# Teaching a nanobody to hold a strand-rich surface, one change at a time

The target is a heparinase II/III-like C-terminal domain-containing protein from the bacterium Litorivicinus lipolyticus, and the sequence used here may be only one domain of it. The binder is a nanobody, a single antibody domain that usually grips its target with three variable loops called CDRs. Residues are numbered straight along each chain, not by an antibody scheme.

Target sequence: MNGLSRLLCRYRRLTGKVTHHRRWLAEPTSLIISDELEGRYSNAVAYWHFHPDIQLVPVNDTSFEVTLPQGQVVRLNITGAVVEVRDSTWHPGFGQSVSNTKLALKLSGYTLETHIEWSSG

Starting nanobody: QVQLQESGGGLVQAGGSLRLSCTVSGRTFSYFTLGWFRQAAGKGREFVAAMRWSDGSTYHTDSVKGRFTISKDSAKNTMYLQMNSLKPEDTAVYYCAHRWVGNISALESRYTNWGQGTQVTVSS

The predicted pose of the binder on its target:
Amino acid sequence: MNGLSRLLCRYRRLTGKVTHHRRWLAEPTSLIISDELEGRYSNAVAYWHFHPDIQLVPVNDTSFEVTLPQGQVVRLNITGAVVEVRDSTWHPGFGQSVSNTKLALKLSGYTLETHIEWSSG
Amino acid sequence: QVQLQESGGGLVQAGGSLRLSCTVSGRTFSYFTLGWFRQAAGKGREFVAAMRWSDGSTYHTDSVKGRFTISKDSAKNTMYLQMNSLKPEDTAVYYCAHRWVGNISALESRYTNWGQGTQVTVSS
Repeated sequence: MNGLSRLLCRYRRLTGKVTHHRRWLAEPTSLIISDELEGRYSNAVAYWHFHPDIQLVPVNDTSFEVTLPQGQVVRLNITGAVVEVRDSTWHPGFGQSVSNTKLALKLSGYTLETHIEWSSG
Repeated sequence: QVQLQESGGGLVQAGGSLRLSCTVSGRTFSYFTLGWFRQAAGKGREFVAAMRWSDGSTYHTDSVKGRFTISKDSAKNTMYLQMNSLKPEDTAVYYCAHRWVGNISALESRYTNWGQGTQVTVSS
């Protein structure tokens, strides 16, 4: 199953002279995404958009269990941001709107690290 | 799991006041919304008021605005509904509801955890 393709991470740069660099480290059962900002900014927020079929449950303020449609659990761990869960809408076709969930990762400083872990089954 | 326990309901004469409490336990995440809903006999459950826990932002339905006040005590993990100038039409079972999302919503389908309810009866 390709449940990870249903996690859409979008980074949203706010005003200012800011350079963004993203690195990926893929391992057999984990993915680490590291974001660095350089320069001046007032706000920086990264968004994770979850397909409507995804269930999201907070474990604590920075850790989340993401249940894929077939039941596999993926763990998200966030370092460097204040995390909020938000309502969102998903538009699969003309005139259609389906409720989904997004995470807003409000950066506390210049770095953000997202650890995604799953079990080899 | 989040658990909600309401208290403070009872019988009161019109014009009187009551304070409802909703105590939250089992939570592990700081960003959530708590709401108050009510259900009169033979009617659907309707939104009364809600609070975003992180900053205390509130929203009240028009029929209770100015009479009901929602507040919290973070040290006790408790939300309150202060109900003043009560009217017979406020008679209902009052429910506390929880959602992990920080957006306030008046839609009952958006709330995933519910208390058992507490009865408020306002006599003429």

How does the starting design sit on the target? There is no trustworthy answer: the modelling does not settle on one placement, so no contact can be assigned to any loop. What can be read is the chemistry on offer. The first CDR carries F29, S30 and Y31, a greasy ring, a small polar residue and a ring with a hydroxyl. The third CDR is long and includes R99, W100, V101 and N103.

Everything below is computed, not measured: the structures are predicted, and the changes in binding come from a model that judges those predicted interfaces. Whether any of these proteins binds in reality is unknown. Each mutant is compared with the template, meaning the best design so far, and a change is kept only if it improves on that template.

Trial 1. What if the binder's first CDR swaps one greasy side chain for another, F to L at position 29? Result: the mutant is predicted to bind worse, and the template stays as it is. Leucine keeps the oily character but loses the flat aromatic ring, which may matter here. Neither version has a reliable placement, so no contact can confirm that.

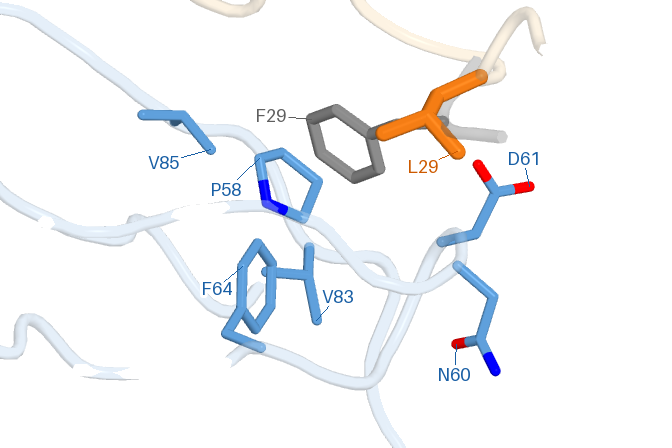
F to L at position 29, with the old side chain in gray, the new one in orange and the target's residues, including P58, F64 and V85, in blue. These views use one predicted model apiece and draw its polar contacts as dashes; a bond that most other predictions lack is treated as absent in the text.

Trial 2. Two positions along the same loop, what does a negative charge do in place of an aromatic ring, Y to E at position 31? Result: this change is computed to be unfavorable, so Y31 remains. Glutamate removes the ring and adds a charge that is costly to bury, and either could hurt. With both placements uncertain, the contacts cannot say which.

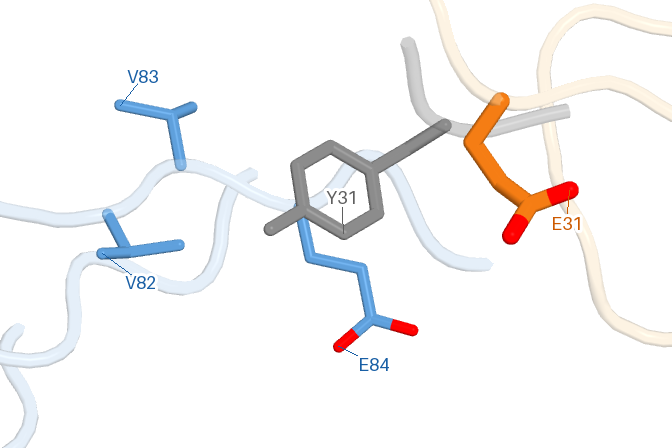
Y to E at position 31 of the binder, near the target's V82, V83 and E84.

Trial 3. Moving to the third CDR, can a long, charged side chain give way to an oily one, R to L at position 99? Result: the mutant is predicted to bind worse than the template, and R99 is kept. Leucine cannot form the charged and polar interactions open to arginine, a plausible reason for the loss. No dependable contact is available before or after the change to test it.

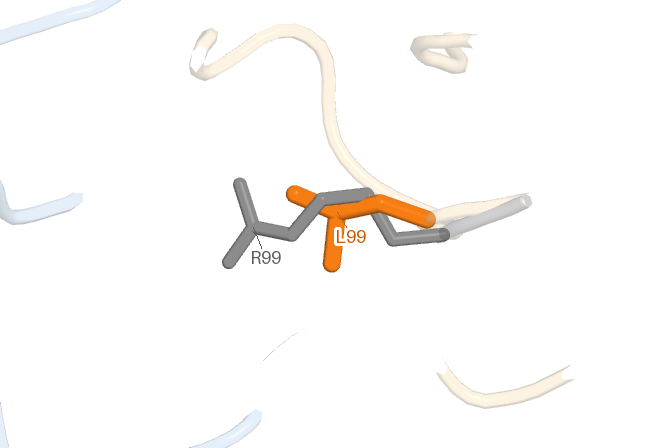
R to L at position 99, with the old binder laid onto the new pose; no target residue is close enough to be drawn.

Trial 4. Between the two first-loop positions already visited sits a small serine. What happens when it becomes long and positive, S to K at position 30? Result: worse binding is predicted, and the serine stays. Lysine brings both bulk and charge to a spot that had neither, so the two effects cannot be separated here. The uncertain poses offer no further explanation.

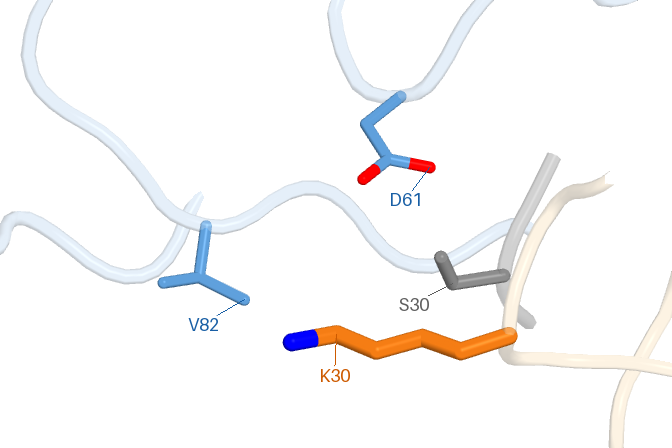
S to K at position 30 of the binder, near the target's D61 and V82.

Trial 5. What if the same serine gains a large aromatic ring instead, S to Y at position 30? Result: again the change is computed to be unfavorable, and the template is unchanged. Tyrosine is neutral and keeps a hydroxyl, so added charge cannot be the whole story at this position. Size is a reasonable suspect, though no well-defined contact backs it up.

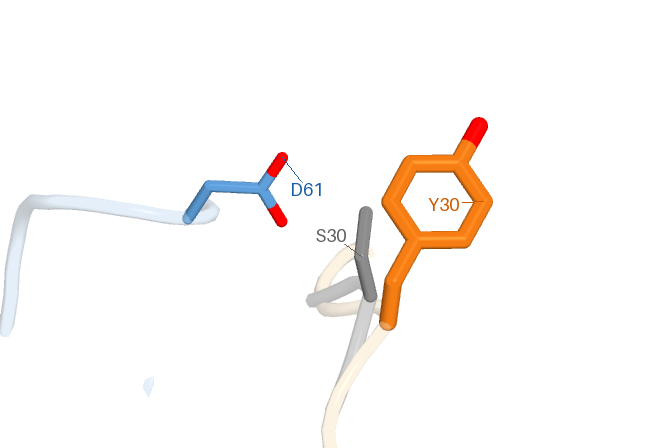
S to Y at position 30 of the binder, near the target's D61.

Trial 6. Back at the phenylalanine, does a branched oily side chain serve, F to I at position 29? Result: the mutant is predicted to bind worse, so F29 is retained. Like leucine, isoleucine is greasy but not aromatic, which fits the idea that a ring is useful here. That remains an inference, since neither model shows a settled interface.

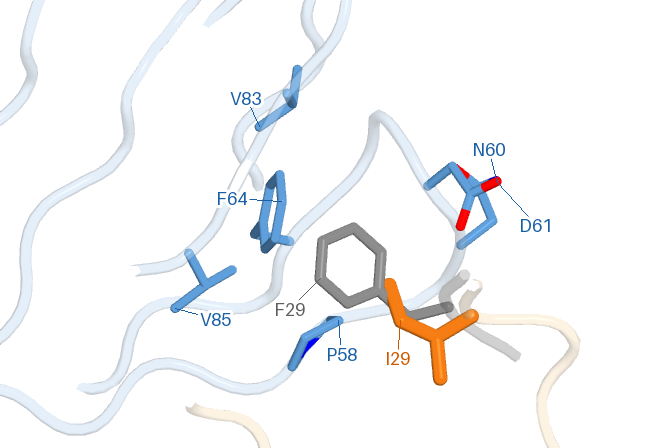
F to I at position 29 of the binder, near target residues including P58, N60, F64 and V85.

Trial 7. If a charge did not suit position 31, does a purely greasy side chain do better, Y to I at position 31? Result: no, the prediction is for worse binding, and the tyrosine stays. Glutamate and isoleucine differ in nearly everything except that both lack tyrosine's aromatic ring. Its loss is therefore the simplest shared explanation, but the contacts are too uncertain to prove it.

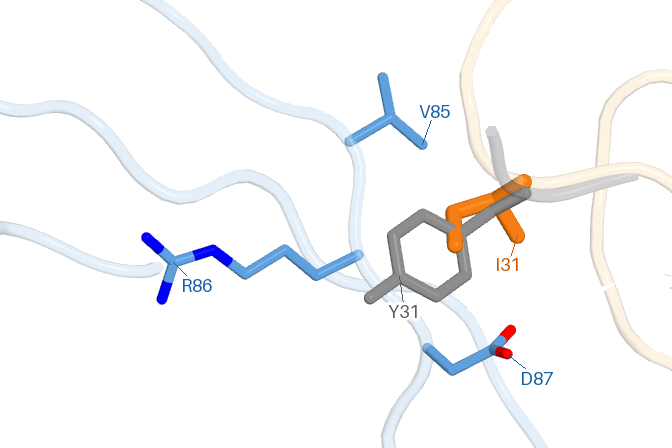
Y to I at position 31, with the old binder laid onto the new pose, near the target's V85, R86 and D87.

Trial 8. Can an aromatic side chain stand in for the arginine of the third CDR, R to Y at position 99? Result: the mutant is computed to be unfavorable against the template, and the arginine remains. Tyrosine offers a ring and a hydroxyl but no positive charge, a lack it shares with leucine. Losing that charge may be part of the problem, though no reliable contact shows what the arginine was doing.

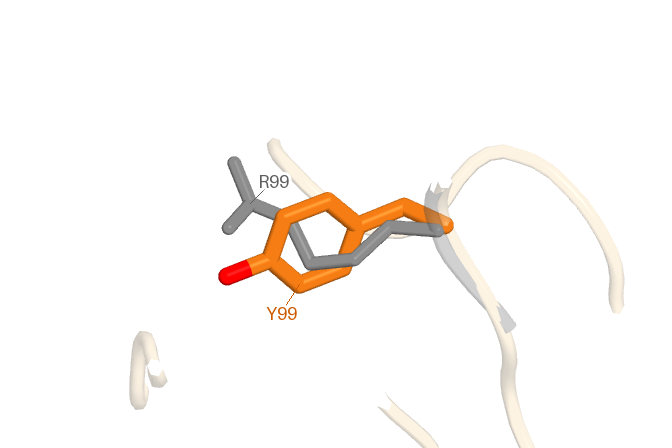
R to Y at position 99, with the old binder laid onto the new pose; no target residue is close enough to be drawn.

Trial 9. What about a more modest replacement for the first-loop serine, polar and uncharged, S to N at position 30? Result: even this is predicted to bind worse, and S30 stays. Lysine, tyrosine and asparagine are all larger than serine, so limited room is one idea that fits all three. The models give no firm contact with which to check it.

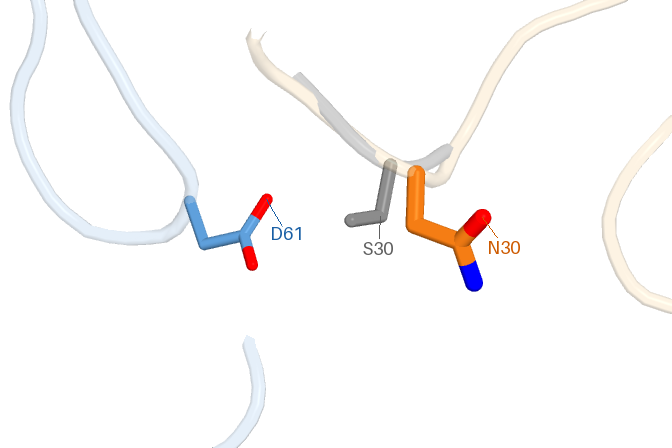
S to N at position 30 of the binder, near the target's D61.

Trial 10. How much side chain does the middle of the third CDR need? Here it is stripped away altogether, V to G at position 101. Result: worse binding is predicted, and the valine is kept. Glycine has no side chain to bury and also makes the backbone more flexible, so either effect could be to blame. As before, the placements are too unsure to decide.

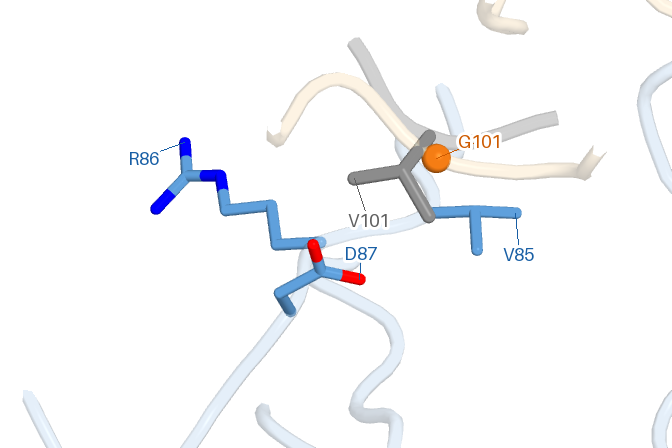
V to G at position 101 of the binder, near the target's V85, R86 and D87.

Trial 11. What if the ring at position 29 is kept and a single hydroxyl is added, F to Y at position 29? Result: the mutant is predicted to bind far better, and Y29 is carried forward into a new template. The model now settles on a placement. In it, Y29 lies against the target's P58, N60, F64 and V85, and its side chain hydrogen-bonds to the backbone of V85. The likely reason is that tyrosine pairs a greasy ring with a polar group, suiting a surface that offers both oily side chains and exposed backbone.

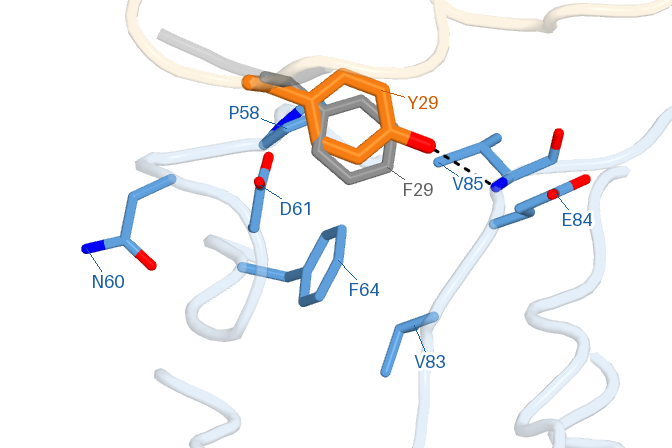
F to Y at position 29 of the binder, near target residues including P58, N60, F64 and V85.

Trial 12. With Y29 in place, can one positive side chain replace another in the third CDR, R to K at position 99? Result: the mutant is computed to be far worse, and the arginine stays. In the template, R99 forms a salt bridge with the target's D87; with lysine, the reliable placement disappears. Since lysine is also positive, charge alone seems not to be enough. Arginine's broader head, with more groups able to hydrogen-bond, may be what counts.

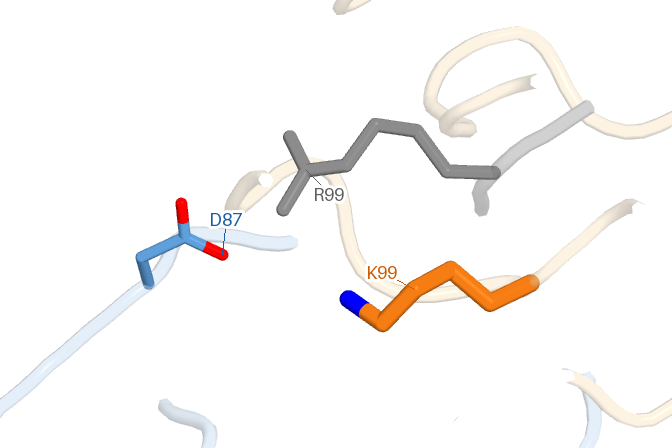
R to K at position 99 of the binder, near the target's D87.

Trial 13. Does a smaller, ring-shaped side chain fare any differently there, R to H at position 99? Result: it too is predicted to bind worse, though not by the large margin seen with lysine. The template keeps R99. The salt bridge to the target's D87 fades to a marginal touch, as might be expected from a shorter side chain that is often uncharged. Elsewhere, the binder's T28 gains contact with the target's N60, while its R52 comes near R86, a positive charge facing another. The contacts do not explain why histidine is less harmful than lysine.

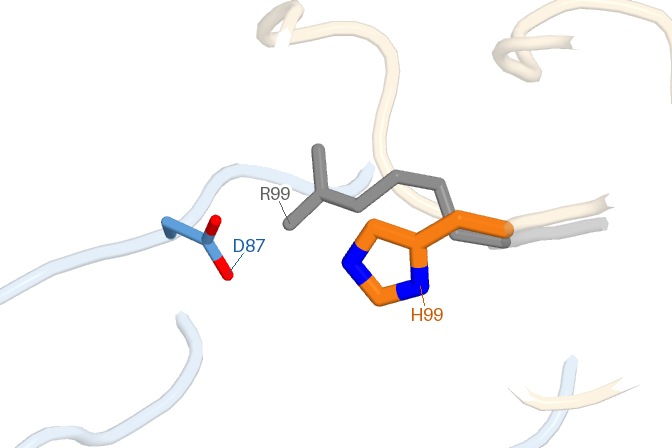
R to H at position 99 of the binder, near the target's D87.

Trial 14. Further along the third CDR, what does a negative charge do in place of a neutral amide, N to D at position 103? Result: this change is computed to be favorable, and D103 joins Y29 in the new template. N103 had only grazed the target's R86. D103 rests against R86 and D87, forms a salt bridge with R86, and hydrogen-bonds through its side chain to the backbone of D87. The opposite charge of R86 is the probable draw, apparently outweighing the awkward closeness of D87, which is negative too. The binder's R110 also gains a hydrogen bond to the target's S99, while R52 again comes close to R86.

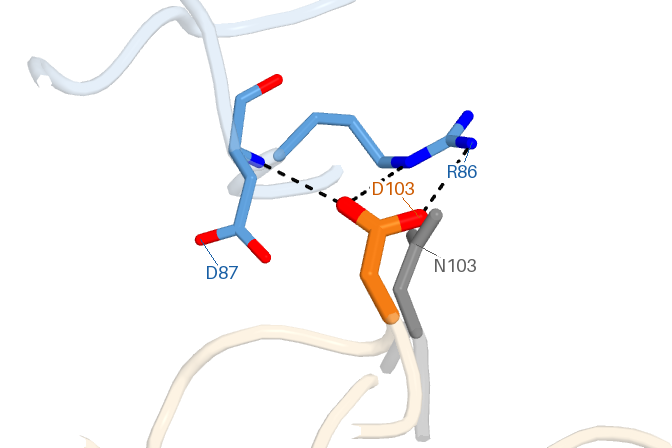
N to D at position 103 of the binder, near the target's R86 and D87.

Trial 15. The valine in the middle of this loop can also be trimmed rather than removed, V to A at position 101. Result: the mutant is predicted to bind better, and A101 is carried forward with Y29 and D103. V101 touched the target's V85, R86 and D87; A101 keeps the first two and gives up D87. Meanwhile the neighboring W100 of the binder gains contact with the target's V57. A smaller side chain may let the loop settle more closely, which would also fit the loss seen when glycine left nothing there to pack.

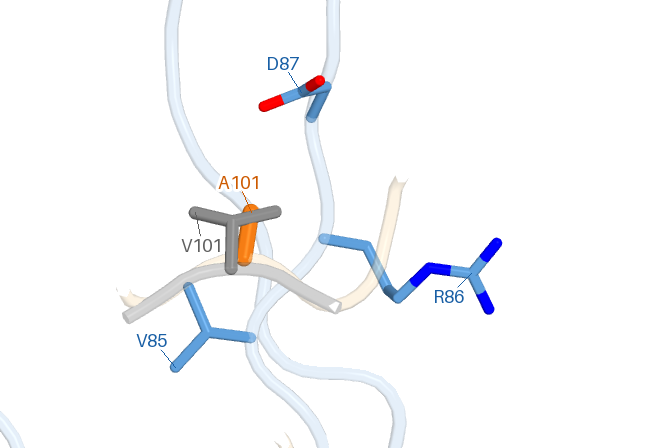
V to A at position 101 of the binder, near the target's V85, R86 and D87.

Trial 16. Now that the third CDR has changed, is the hydroxyl at position 29 still useful? This mutant takes it away, Y to F at position 29. Result: it is predicted to bind worse, and Y29 stays. F29 still lies against the target's P58, F64 and V85, but exchanges N60 for D61 and loses the hydrogen bond to the backbone of V85. That lost bond is the simplest explanation. Contacts also drop away in the third CDR, between W100 and the target's V57 and between A101 and R86.

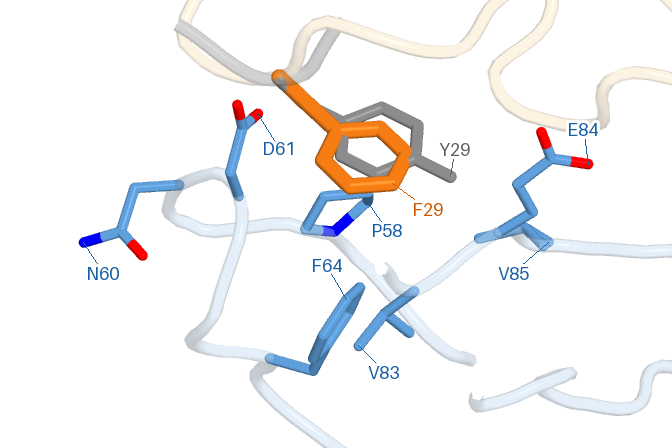
Y to F at position 29 of the binder, near target residues including P58, N60, D61, F64 and V85.

Trial 17. Can a different ring with polar atoms do tyrosine's job, Y to H at position 29? Result: the mutant is computed to be far worse, and the template is unchanged. H29 still meets the target's P58 and F64, and its side chain hydrogen-bonds to the backbone of D61, but it loses both its contact and its hydrogen bond with V85. Histidine is smaller and more polar than tyrosine, so it probably fills this greasy spot less well. Nearby, the binder's R52 loses its salt bridge with the target's E84, and Y31 shifts from V82 toward V85. T28 gains a hydrogen bond to the backbone of P58, which does not rescue the mutant.

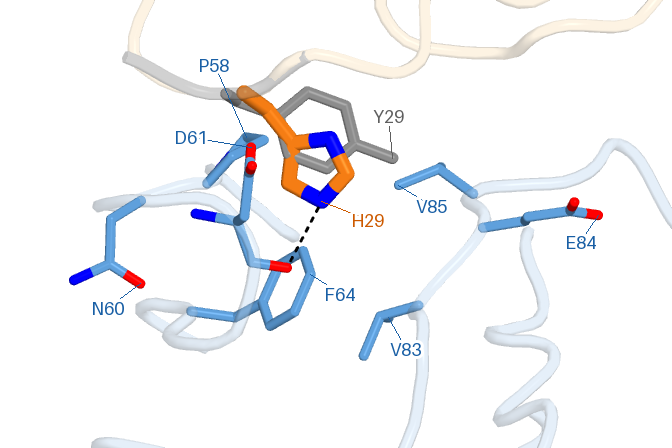
Y to H at position 29 of the binder, near target residues including P58, D61, F64 and V85.

The best design is therefore the template from trial 15, carrying Y29, A101 and D103. It is predicted to bind far better than the starting nanobody, through an interface the model now places with confidence.

Final nanobody: QVQLQESGGGLVQAGGSLRLSCTVSGRTYSYFTLGWFRQAAGKGREFVAAMRWSDGSTYHTDSVKGRFTISKDSAKNTMYLQMNSLKPEDTAVYYCAHRWAGDISALESRYTNWGQGTQVTVSS

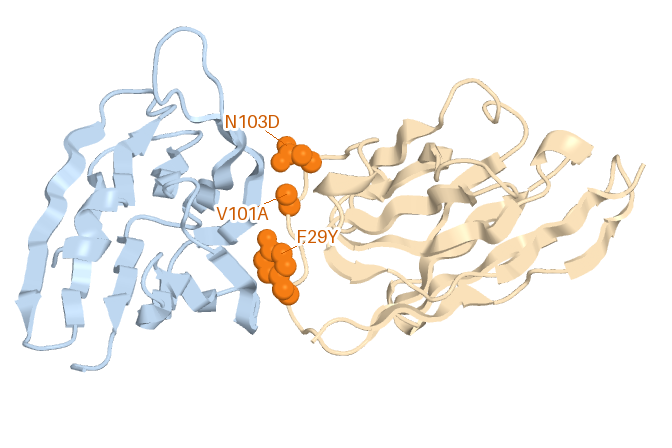
The whole final complex, with the target in pale blue, the binder in pale orange, and the side chains that differ from the start, at positions 29, 101 and 103, as orange spheres.

What does this target want from a binder? The predictions favor two loops working along neighboring strands, where greasy side chains, exposed backbone and charges lie close together. In the first CDR, position 29 is the anchor. It wants an aromatic ring with a hydroxyl: leucine, isoleucine, phenylalanine and histidine all fall short of tyrosine. Position 30 favors a small serine, which bonds to the target's D61 in the final model; all three larger replacements are predicted to be worse. Position 31 favors tyrosine, which rests against D61, V82 and E84, over either a bare negative charge or a plain greasy chain.

In the third CDR, position 99 wants arginine specifically, to pair with the target's D87; lysine's charge does not suffice. Position 101 favors a small side chain, alanine over valine, but glycine looks like a step too far, with the caution that it was tried only in the starting design. Position 103 favors aspartate, which pairs with the target's R86, though this is the only replacement tried there. W100 and R52 also contribute contacts in the final model, to V57 and P58 and to E84 respectively, but neither was varied, so their importance is untested.

The things to avoid follow from this: bulk at position 30, loss of the ring at 29 or 31, and any substitute for the arginine at 99. The broader lesson is that matching a general property, such as greasiness or charge, is often not enough. The predictions favor side chains that meet the surface's oily patches and its polar groups together.